A binder for this site on the polynucleotide kinase PNKP phosphatase domain-containing protein from Actinomycetes faces a mixed chemical surface. Loops present aromatic and branched hydrophobic side chains beside exposed backbone groups, with charged residues around them. The problem is to cover the nonpolar parts without leaving the polar groups short of partners.

Target sequence: MTDAVIADLDGTLVDVSSILHHVTGDERDFAAFHSASRDCPPRPEVVEAVRAAHEQGRAVLVVTSREFVWRDLTLDWLQEHDVPYDQLVMRIVGDYRPDHVVKAEMLDQLEKDGYRVVEAWEDAEDIADLWCSRGIDVHVVG

Starting binder, a 64-residue minibinder: RFLPKAVFDKKKKIFDFIFKSKKDKGVDIPPDSVVITEKMVTDELLKEFRKMNREFMKELKKHQ

Computed backbone of the complex, before any changes:
Amino acid sequence: MTDAVIADLDGTLVDVSSILHHVTGDERDFAAFHSASRDCPPRPEVVEAVRAAHEQGRAVLVVTSREFVWRDLTLDWLQEHDVPYDQLVMRIVGDYRPDHVVKAEMLDQLEKDGYRVVEAWEDAEDIADLWCSRGIDVHVVG
Amino acid sequence: RFLPKAVFDKKKKIFDFIFKSKKDKGVDIPPDSVVITEKMVTDELLKEFRKMNREFMKELKKHQ
């Protein structure tokens, strides 16, 4: 078992406040949202916390609801902002289930892979509740 | 989802490729998996995925 931390991407590591208009309201355009997220700044407090956890020997697991088609854009962003990570876990293409269902399955897979998740950063209250129910020490961002 | 038909068709090709790979059981994505970790991503999967994803992104850019 390897002690690990979870970091959510959009709204947690990535400050997406300037691009939320793409996905609010009835005409949601997630392709425009994800395309624009490439240029969004980091949230420095989250990136610093993730770096500190990694320096202390914890695995860093980036767990995102982004579909796999956005993988290279996501890797480019993480590299540009020097975010250390040991795993990037993404939604399979075409999986439109609610985030809390998908993220529960992501954690199940990570536990099967030998990670013991002790801490998480998350901006969504329902996902923070999920992590907390699984015994994870959650920092709600934003 | 508000994808133009041409963009949606390119995305559907990627979905069909991944679904076929799961069904064949010879690919590193387990058939009952609904998420993708870095350990599941092989060089062979990435080669085919990236070809199709370049077409998807190119078509998407035409509509932005």

Each effect reported here rests on a predicted interface, so structures and outcomes alike are computed rather than measured.

The binder has two helices joined by a long loop. Helix 1 lies against target I92 and V93, the loop pairs with the backbone of target M90, and helix 2 runs across target F68, V69 and W70. Each variant is built from the best design so far and compared with it.

## Variant 1: F15R

Following F15R in helix 1, predicted affinity increases over the starting design. The phenylalanine only rests against target V93, whereas the arginine keeps that contact and adds a hydrogen bond to the V93 backbone. Its aliphatic stem and polar tip probably suit a loop offering both kinds of surface. Elsewhere, binder I18 gains target F68 and binder M57 gains target V69, while binder R1 leaves target Y96. F15R is carried forward.

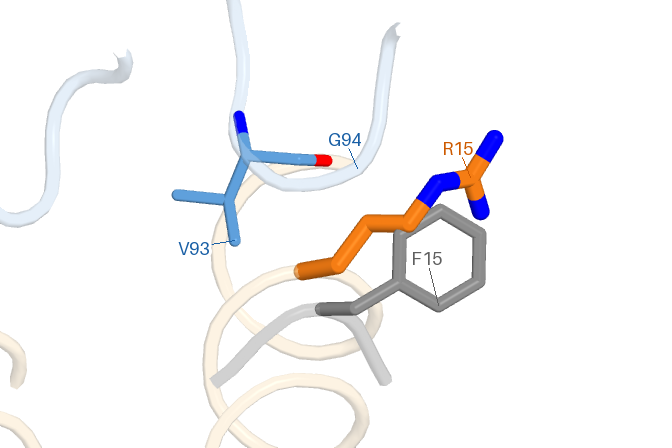
F15R beside target V93 and G94, with the old side chain in gray, the new one in orange and target residues in blue. Throughout, dashed lines are the polar contacts of just the one model drawn; the text follows the consensus of the predictions, so the two can differ.

## Variant 2: V34Y and F56W

Between the best design so far and the V34Y/F56W variant, neither is predicted to be the better binder. In the loop, Y34 keeps the valine's backbone hydrogen bond and packing with target I92 and also reaches R97. In helix 2, W56 stays on target V69 and adds W70. These gains may be offset by lost packing between binder E38 and target Q87 and between binder M57 and target V69. Neither mutation is kept.

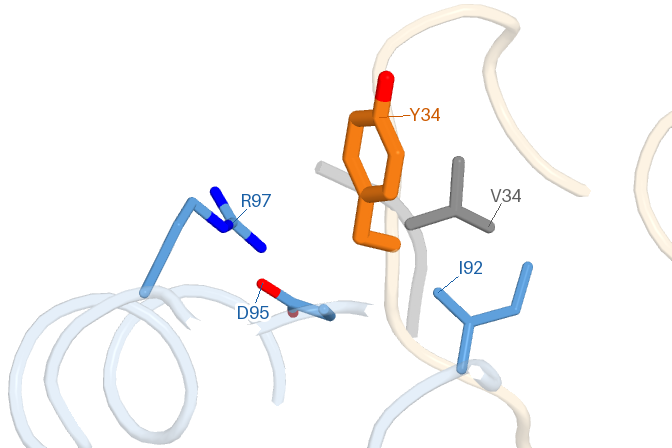
V34Y with target I92, D95 and R97.

## Variant 3: K11S and R50K

Together, K11S and R50K seem to diminish predicted affinity sharply. In helix 1, K11 forms a salt bridge with target E67, lies against V93 and hydrogen-bonds to Y96. In helix 2, R50 pairs with target D72, although it sits near the like-charged R71. The variant cannot be placed reliably on the target, so its contacts are unknown. Serine lacks the reach and charge of lysine, a plausible cause, but the effects of the two mutations cannot be separated. Both are dropped.

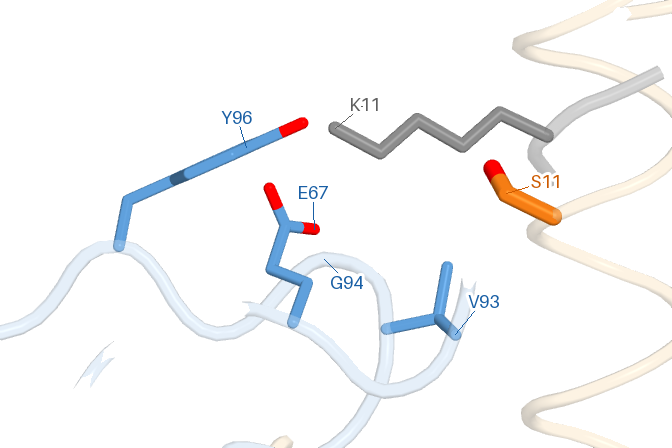
K11S, with the variant laid onto the earlier design's pose, near target E67, V93, G94 and Y96.

## Variant 4: R15W and E38Q

Placing R15W in helix 1 and E38Q in the loop greatly weakens modelled binding. Beforehand, binder R15 hydrogen-bonds to the backbone of target V93, and binder E38 forms a salt bridge with target R71 while contacting Q87 and L88. No dependable bound arrangement emerges afterward. Both mutations remove a charge and one adds a rigid ring, so either could be responsible. Neither is retained.

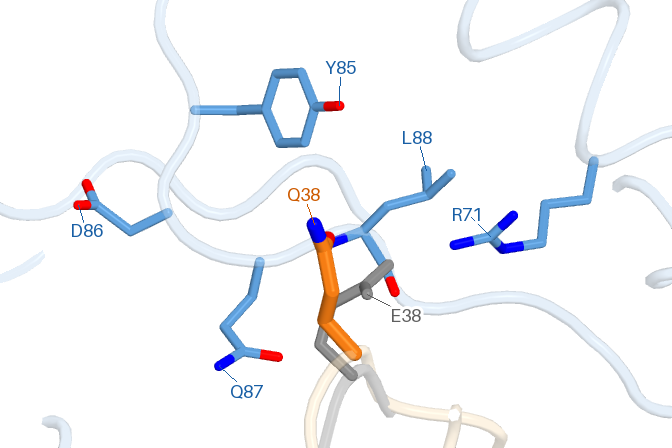
E38Q with target R71, Q87 and L88.

## Variant 5: V41Y and Q64Y

The V41Y and Q64Y changes seem to hurt predicted binding badly. Binder V41, in the connecting loop, sits against target F68, and the binder's terminal Q64 hydrogen-bonds to target S35. With both tyrosines present, the binder's position is uncertain. A large ring may not fit where valine meets target F68, although this pair does not test that idea separately. The variant is set aside.

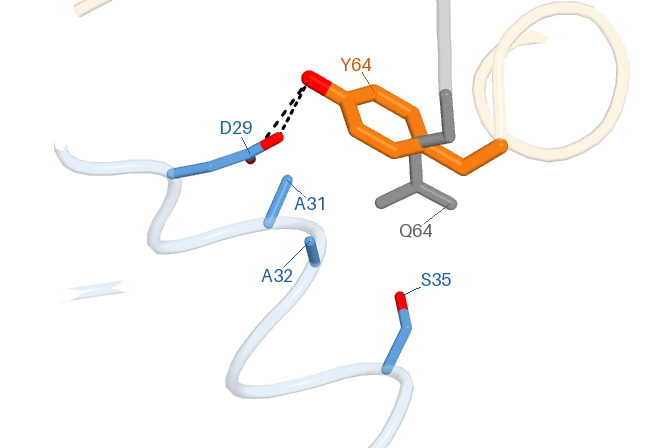
Q64Y with target D29, A31, A32 and S35.

## Variant 6: F49Y

In silico, the affinity of the F49Y variant declines steeply relative to the best design so far. F49, in helix 2, lies against target F68 and V69. Tyrosine retains both contacts and adds hydrogen bonds to their backbone, but binder N53 and M57 lose their packing on target V69. Accommodating the hydroxyl may disturb the fit of the helix, and removing it from water may cost more than the new bonds return. The phenylalanine stays.

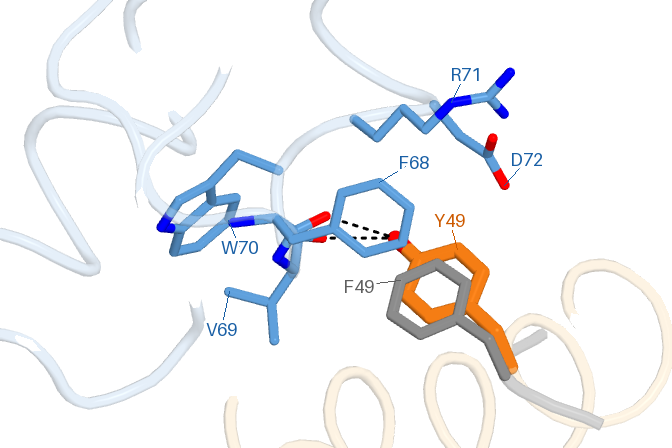
F49Y with target F68, V69, W70, R71 and D72.

## Variant 7: K22L and S33G

Following K22L and S33G, predicted affinity increases greatly. Position 22, in helix 1, has no persistent target contact as either lysine or leucine. In the loop, S33 gives up a hydrogen bond to target E105, and the glycine only grazes target I92, D95, R97 and E105. Binder L46 gains contact with target F68.

These contacts do not readily explain so large a gain. Glycine may let the loop adopt a more favorable shape, and leucine may stabilize the binder's fold. Both mutations are carried forward.

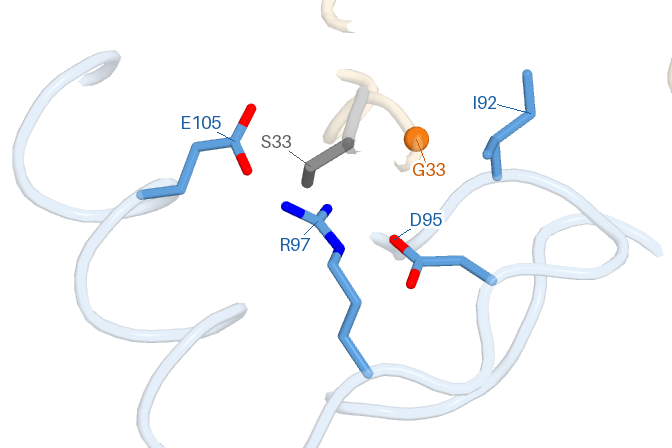
S33G with target I92, D95, R97 and E105.

## Variant 8: F19E

Of the best design so far and the F19E variant, the better predicted binder is the variant. F19, in helix 1, rests on target I92, which the glutamate hardly reaches. However, binder R15, one helical turn away, now lies against I92 and adds a hydrogen bond to the backbone of target G94. The backbone of binder V35 also bonds to target E105. Removing the ring may give the arginine room, and the negative charge may help orient it. F19E is kept.

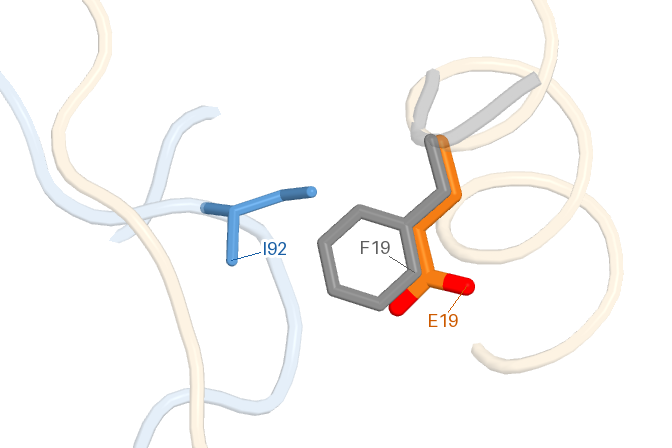
F19E with target I92.

## Variant 9: R15A and I18Y

R15A with I18Y, both in helix 1, seems to diminish computed affinity severely. Alanine still touches target V93 but loses the arginine's contact with I92 and its hydrogen bonds to the V93 and G94 backbone. Binder Y18 keeps target I92 but loses F68, and contacts from binder T37 and M57 to target Q109 and V69, respectively, also disappear. The result is consistent with an anchoring role for R15, though the tyrosine may share the blame. Both mutations are discarded.

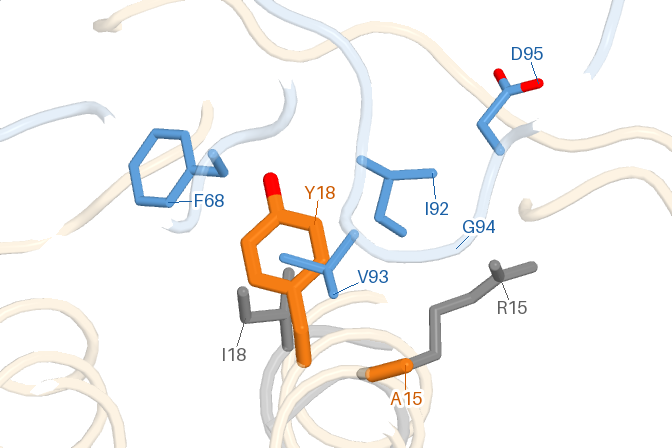
R15A and I18Y with target F68, I92, V93, G94 and D95.

## Variant 10: I18M and D32N

Introducing I18M in helix 1 and D32N in the loop leaves predicted binding about as it is. Methionine spans target F68 and I92 as isoleucine does, and asparagine lies against target R97 as aspartate does. Binder I14 loses target V69, and binder V35 loses its hydrogen bond to target E105, with little net effect. Both replacements appear to preserve the essential packing, but neither is adopted.

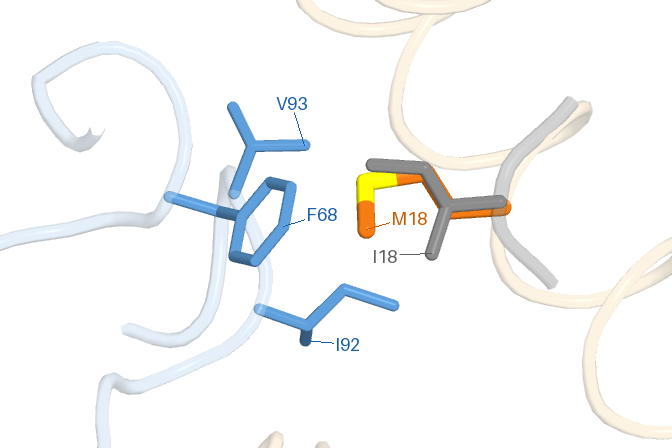
I18M with target F68, I92 and V93.

## Variant 11: F49L and Q64H

The F49L and Q64H changes seem to do substantial harm to modelled binding. Binder L49 reaches target F68 but no longer V69, which also loses its contact with binder M57. At the binder's terminus, Q64 has no stable contact in the best design so far, and histidine only brushes target D29. Reduced coverage of V69 is the likelier explanation, although F49L is not tested alone. The pair is dropped.

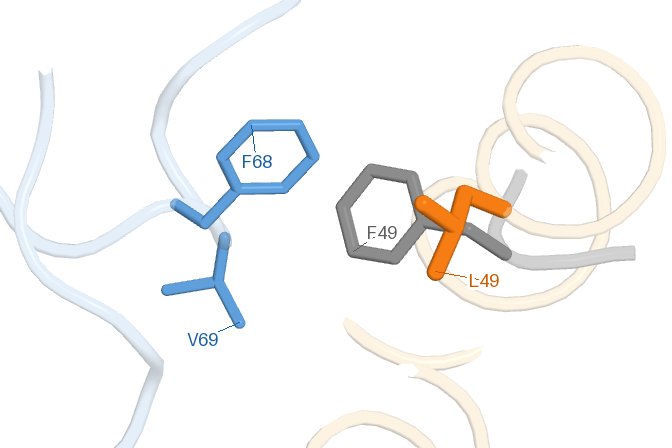
F49L with target F68 and V69.

## Variant 12: F56R and L60M

In silico, the affinity of the F56R/L60M variant is on par with the best design so far. Both positions lie late in helix 2. Arginine maintains the phenylalanine's contact with target V69, presumably through its aliphatic stem, while methionine keeps the leucine's contact with target A31 but loses W70. Binder V35, T37 and M57 also shed contacts. This end of the helix appears tolerant of change, and the design stays as it is.

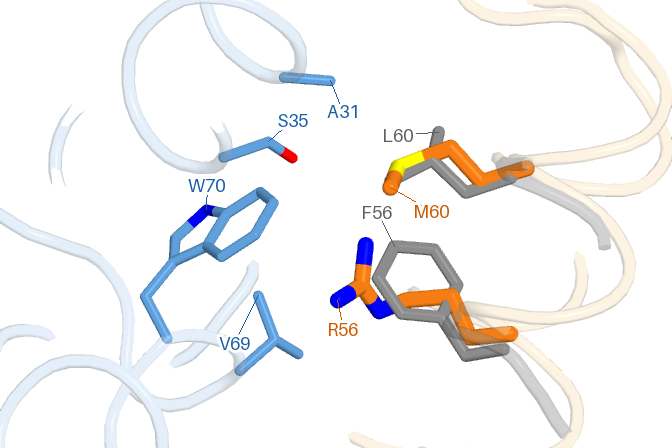
L60M and F56R with target A31, S35, V69 and W70.

## Variant 13: G33Y and F49Y

Following G33Y and F49Y, predicted affinity decreases markedly. Binder Y33 settles against target D95 and R97, which glycine only skims, but its loop neighbors D32, V35 and T37 lose interactions with target R97, E105 and Q109, respectively. Binder Y49 again hydrogen-bonds to the backbone of target F68 and V69, this time without packing against V69. Because F49Y alone is very unfavorable in variant 6, it could account for the loss, leaving the effect of G33Y unresolved. Neither is kept.

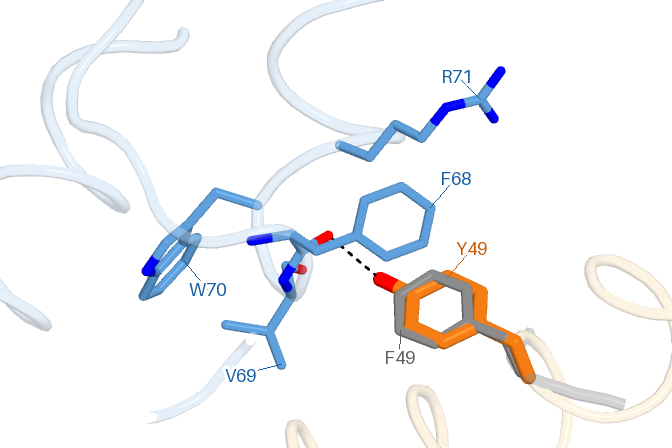
F49Y with target F68, V69, W70 and R71.

## Variant 14: F8L

Of the best design so far and the F8L variant, neither is expected to bind better. Position 8, in helix 1, makes no lasting target contact with either side chain, which probably explains why exchanging one hydrophobic residue for another matters little. The mutation is not adopted here.

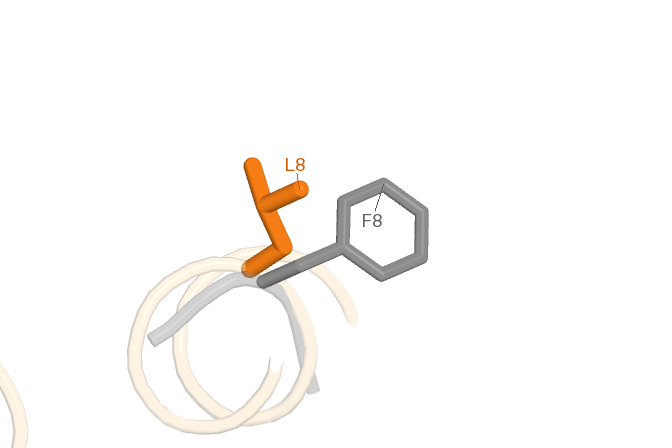
F8L, with no target residue close enough to be drawn.

## Variant 15: D24E

D24E seems to leave predicted affinity intact. The mutation lengthens a helix 1 side chain by one methylene group while preserving its charge, and neither form engages the target consistently. The aspartate stays.

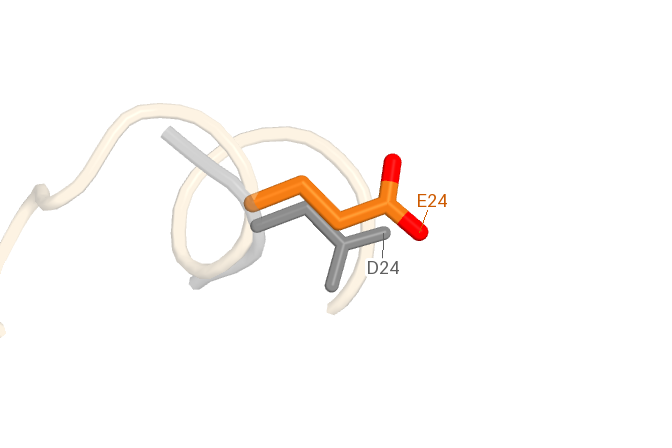
D24E, with no target residue near enough to appear.

## Variant 16: I36Y and F49N

Combining I36Y in the loop with F49N in helix 2 drastically weakens predicted binding. Binder I36 normally contacts target F68 and I92 while its backbone pairs with target M90, and binder F49 covers target F68 and V69. The variant yields no trustworthy placement. A bulkier residue on one side of F68 and a small polar one on another probably disrupt this hydrophobic cluster, in unknown proportions. Both are rejected.

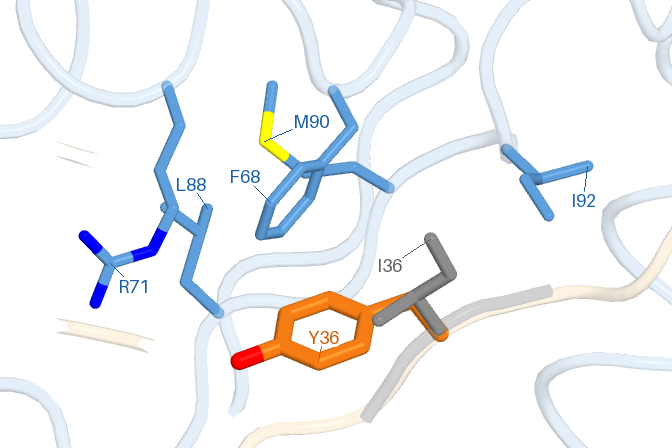
I36Y with target F68, R71, L88, M90 and I92.

## Variant 17: F8L and I29V

The F8L and I29V changes seem to help predicted binding. Binder position 8 still has no regular target contact. In the loop, I29 has none either, and the smaller valine makes only glancing contact with target I92. Since F8L alone is neutral on the same background, the gain points to I29V, by itself or together with F8L. The contacts do not explain it, though a shift in the binder's internal packing is possible. Both mutations are carried forward.

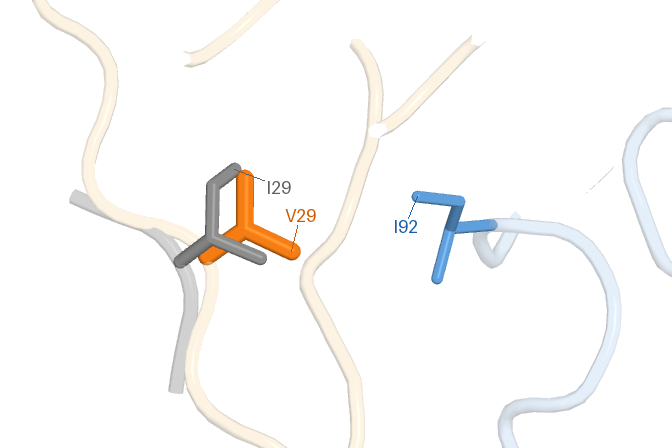
I29V with target I92.

## Variant 18: G33S

In silico, the affinity of the G33S variant declines relative to the best design so far. The restored serine replaces glycine's faint contacts with a hydrogen bond to target D95, and binder E19 and V35 gain packing on target I92 and Q109, respectively. Against this, binder V34 loses its backbone pairing with target I92, binder D32 leaves target R97, and binder I14 leaves target V69. Glycine probably permits a loop shape worth more than the serine's hydrogen bond, which suggests that S33G contributes to the gain in variant 7. The glycine stays.

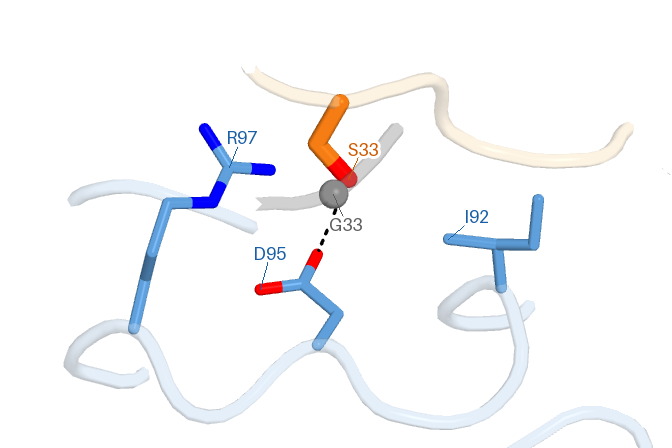
G33S with target I92, D95 and R97.

## Variant 19: F56Y

Following F56Y, predicted affinity is maintained. Tyrosine rests on target V69 just as phenylalanine does. In contrast to binder position 49, this part of helix 2 appears to have room for a hydroxyl. The mutation is not retained.

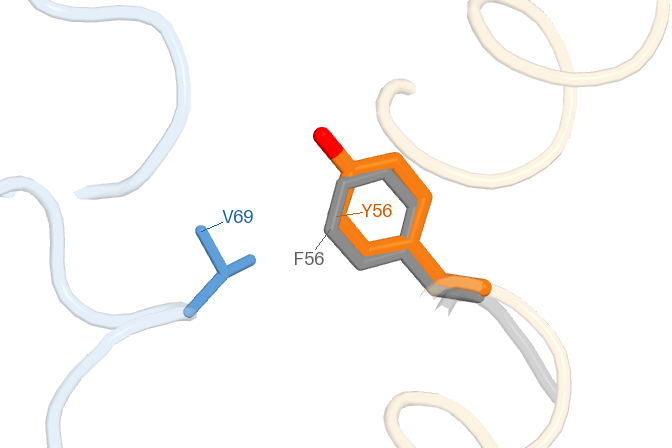
F56Y with target V69.

## What the target wants from a binder

The best design overall is variant 17, which carries F8L, F15R, F19E, K22L, I29V and S33G. It is predicted to bind far better than the start, and its interface is modelled with confidence.

Final sequence: RFLPKAVLDKKKKIRDFIEKSLKDKGVDVPPDGVVITEKMVTDELLKEFRKMNREFMKELKKHQ

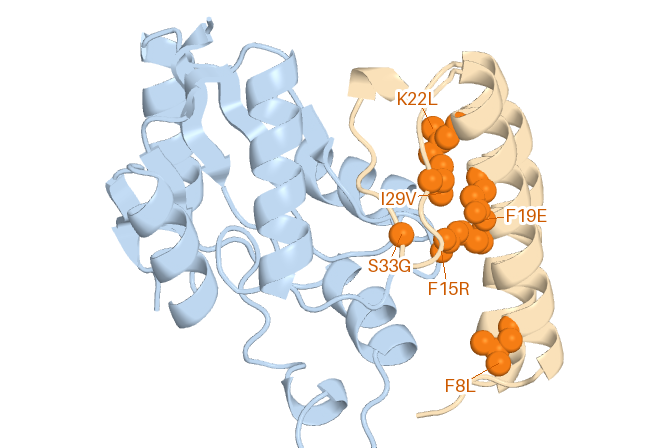
The whole final complex, with the target in pale blue, the binder in pale orange and side chains that differ from the start as orange spheres.

The predictions favor closely fitted hydrophobic cover over target F68, V69 and I92, supplied by binder I14, I18, I36, V41, L46 and F49. Phenylalanine is preferred at position 49: every variant replacing it fares far worse, although only tyrosine is tested alone. Aliphatic side chains are the safer choice at binder positions 18, 36 and 41, where tyrosine appears only in strongly unfavorable pairs.

Around this center, the predictions favor polar contacts with the target backbone. Arginine at binder position 15 reaches target V93 and G94, and does better with glutamate than phenylalanine at position 19. Binder V34 and I36 pair with the backbone of target I92 and M90, apparently helped by glycine at position 33, with valine favored at 29. Binder K11, E38 and R50 form salt bridges with target E67, R71 and D72, respectively, and are prudent to preserve, though none is mutated alone.

Binder position 56 accepts several large side chains, and positions 8 and 24 tolerate conservative changes. The predictions argue against adding a side-chain hydrogen bond at the expense of neighboring packing or backbone pairing, as with tyrosine at 49 or serine at 33.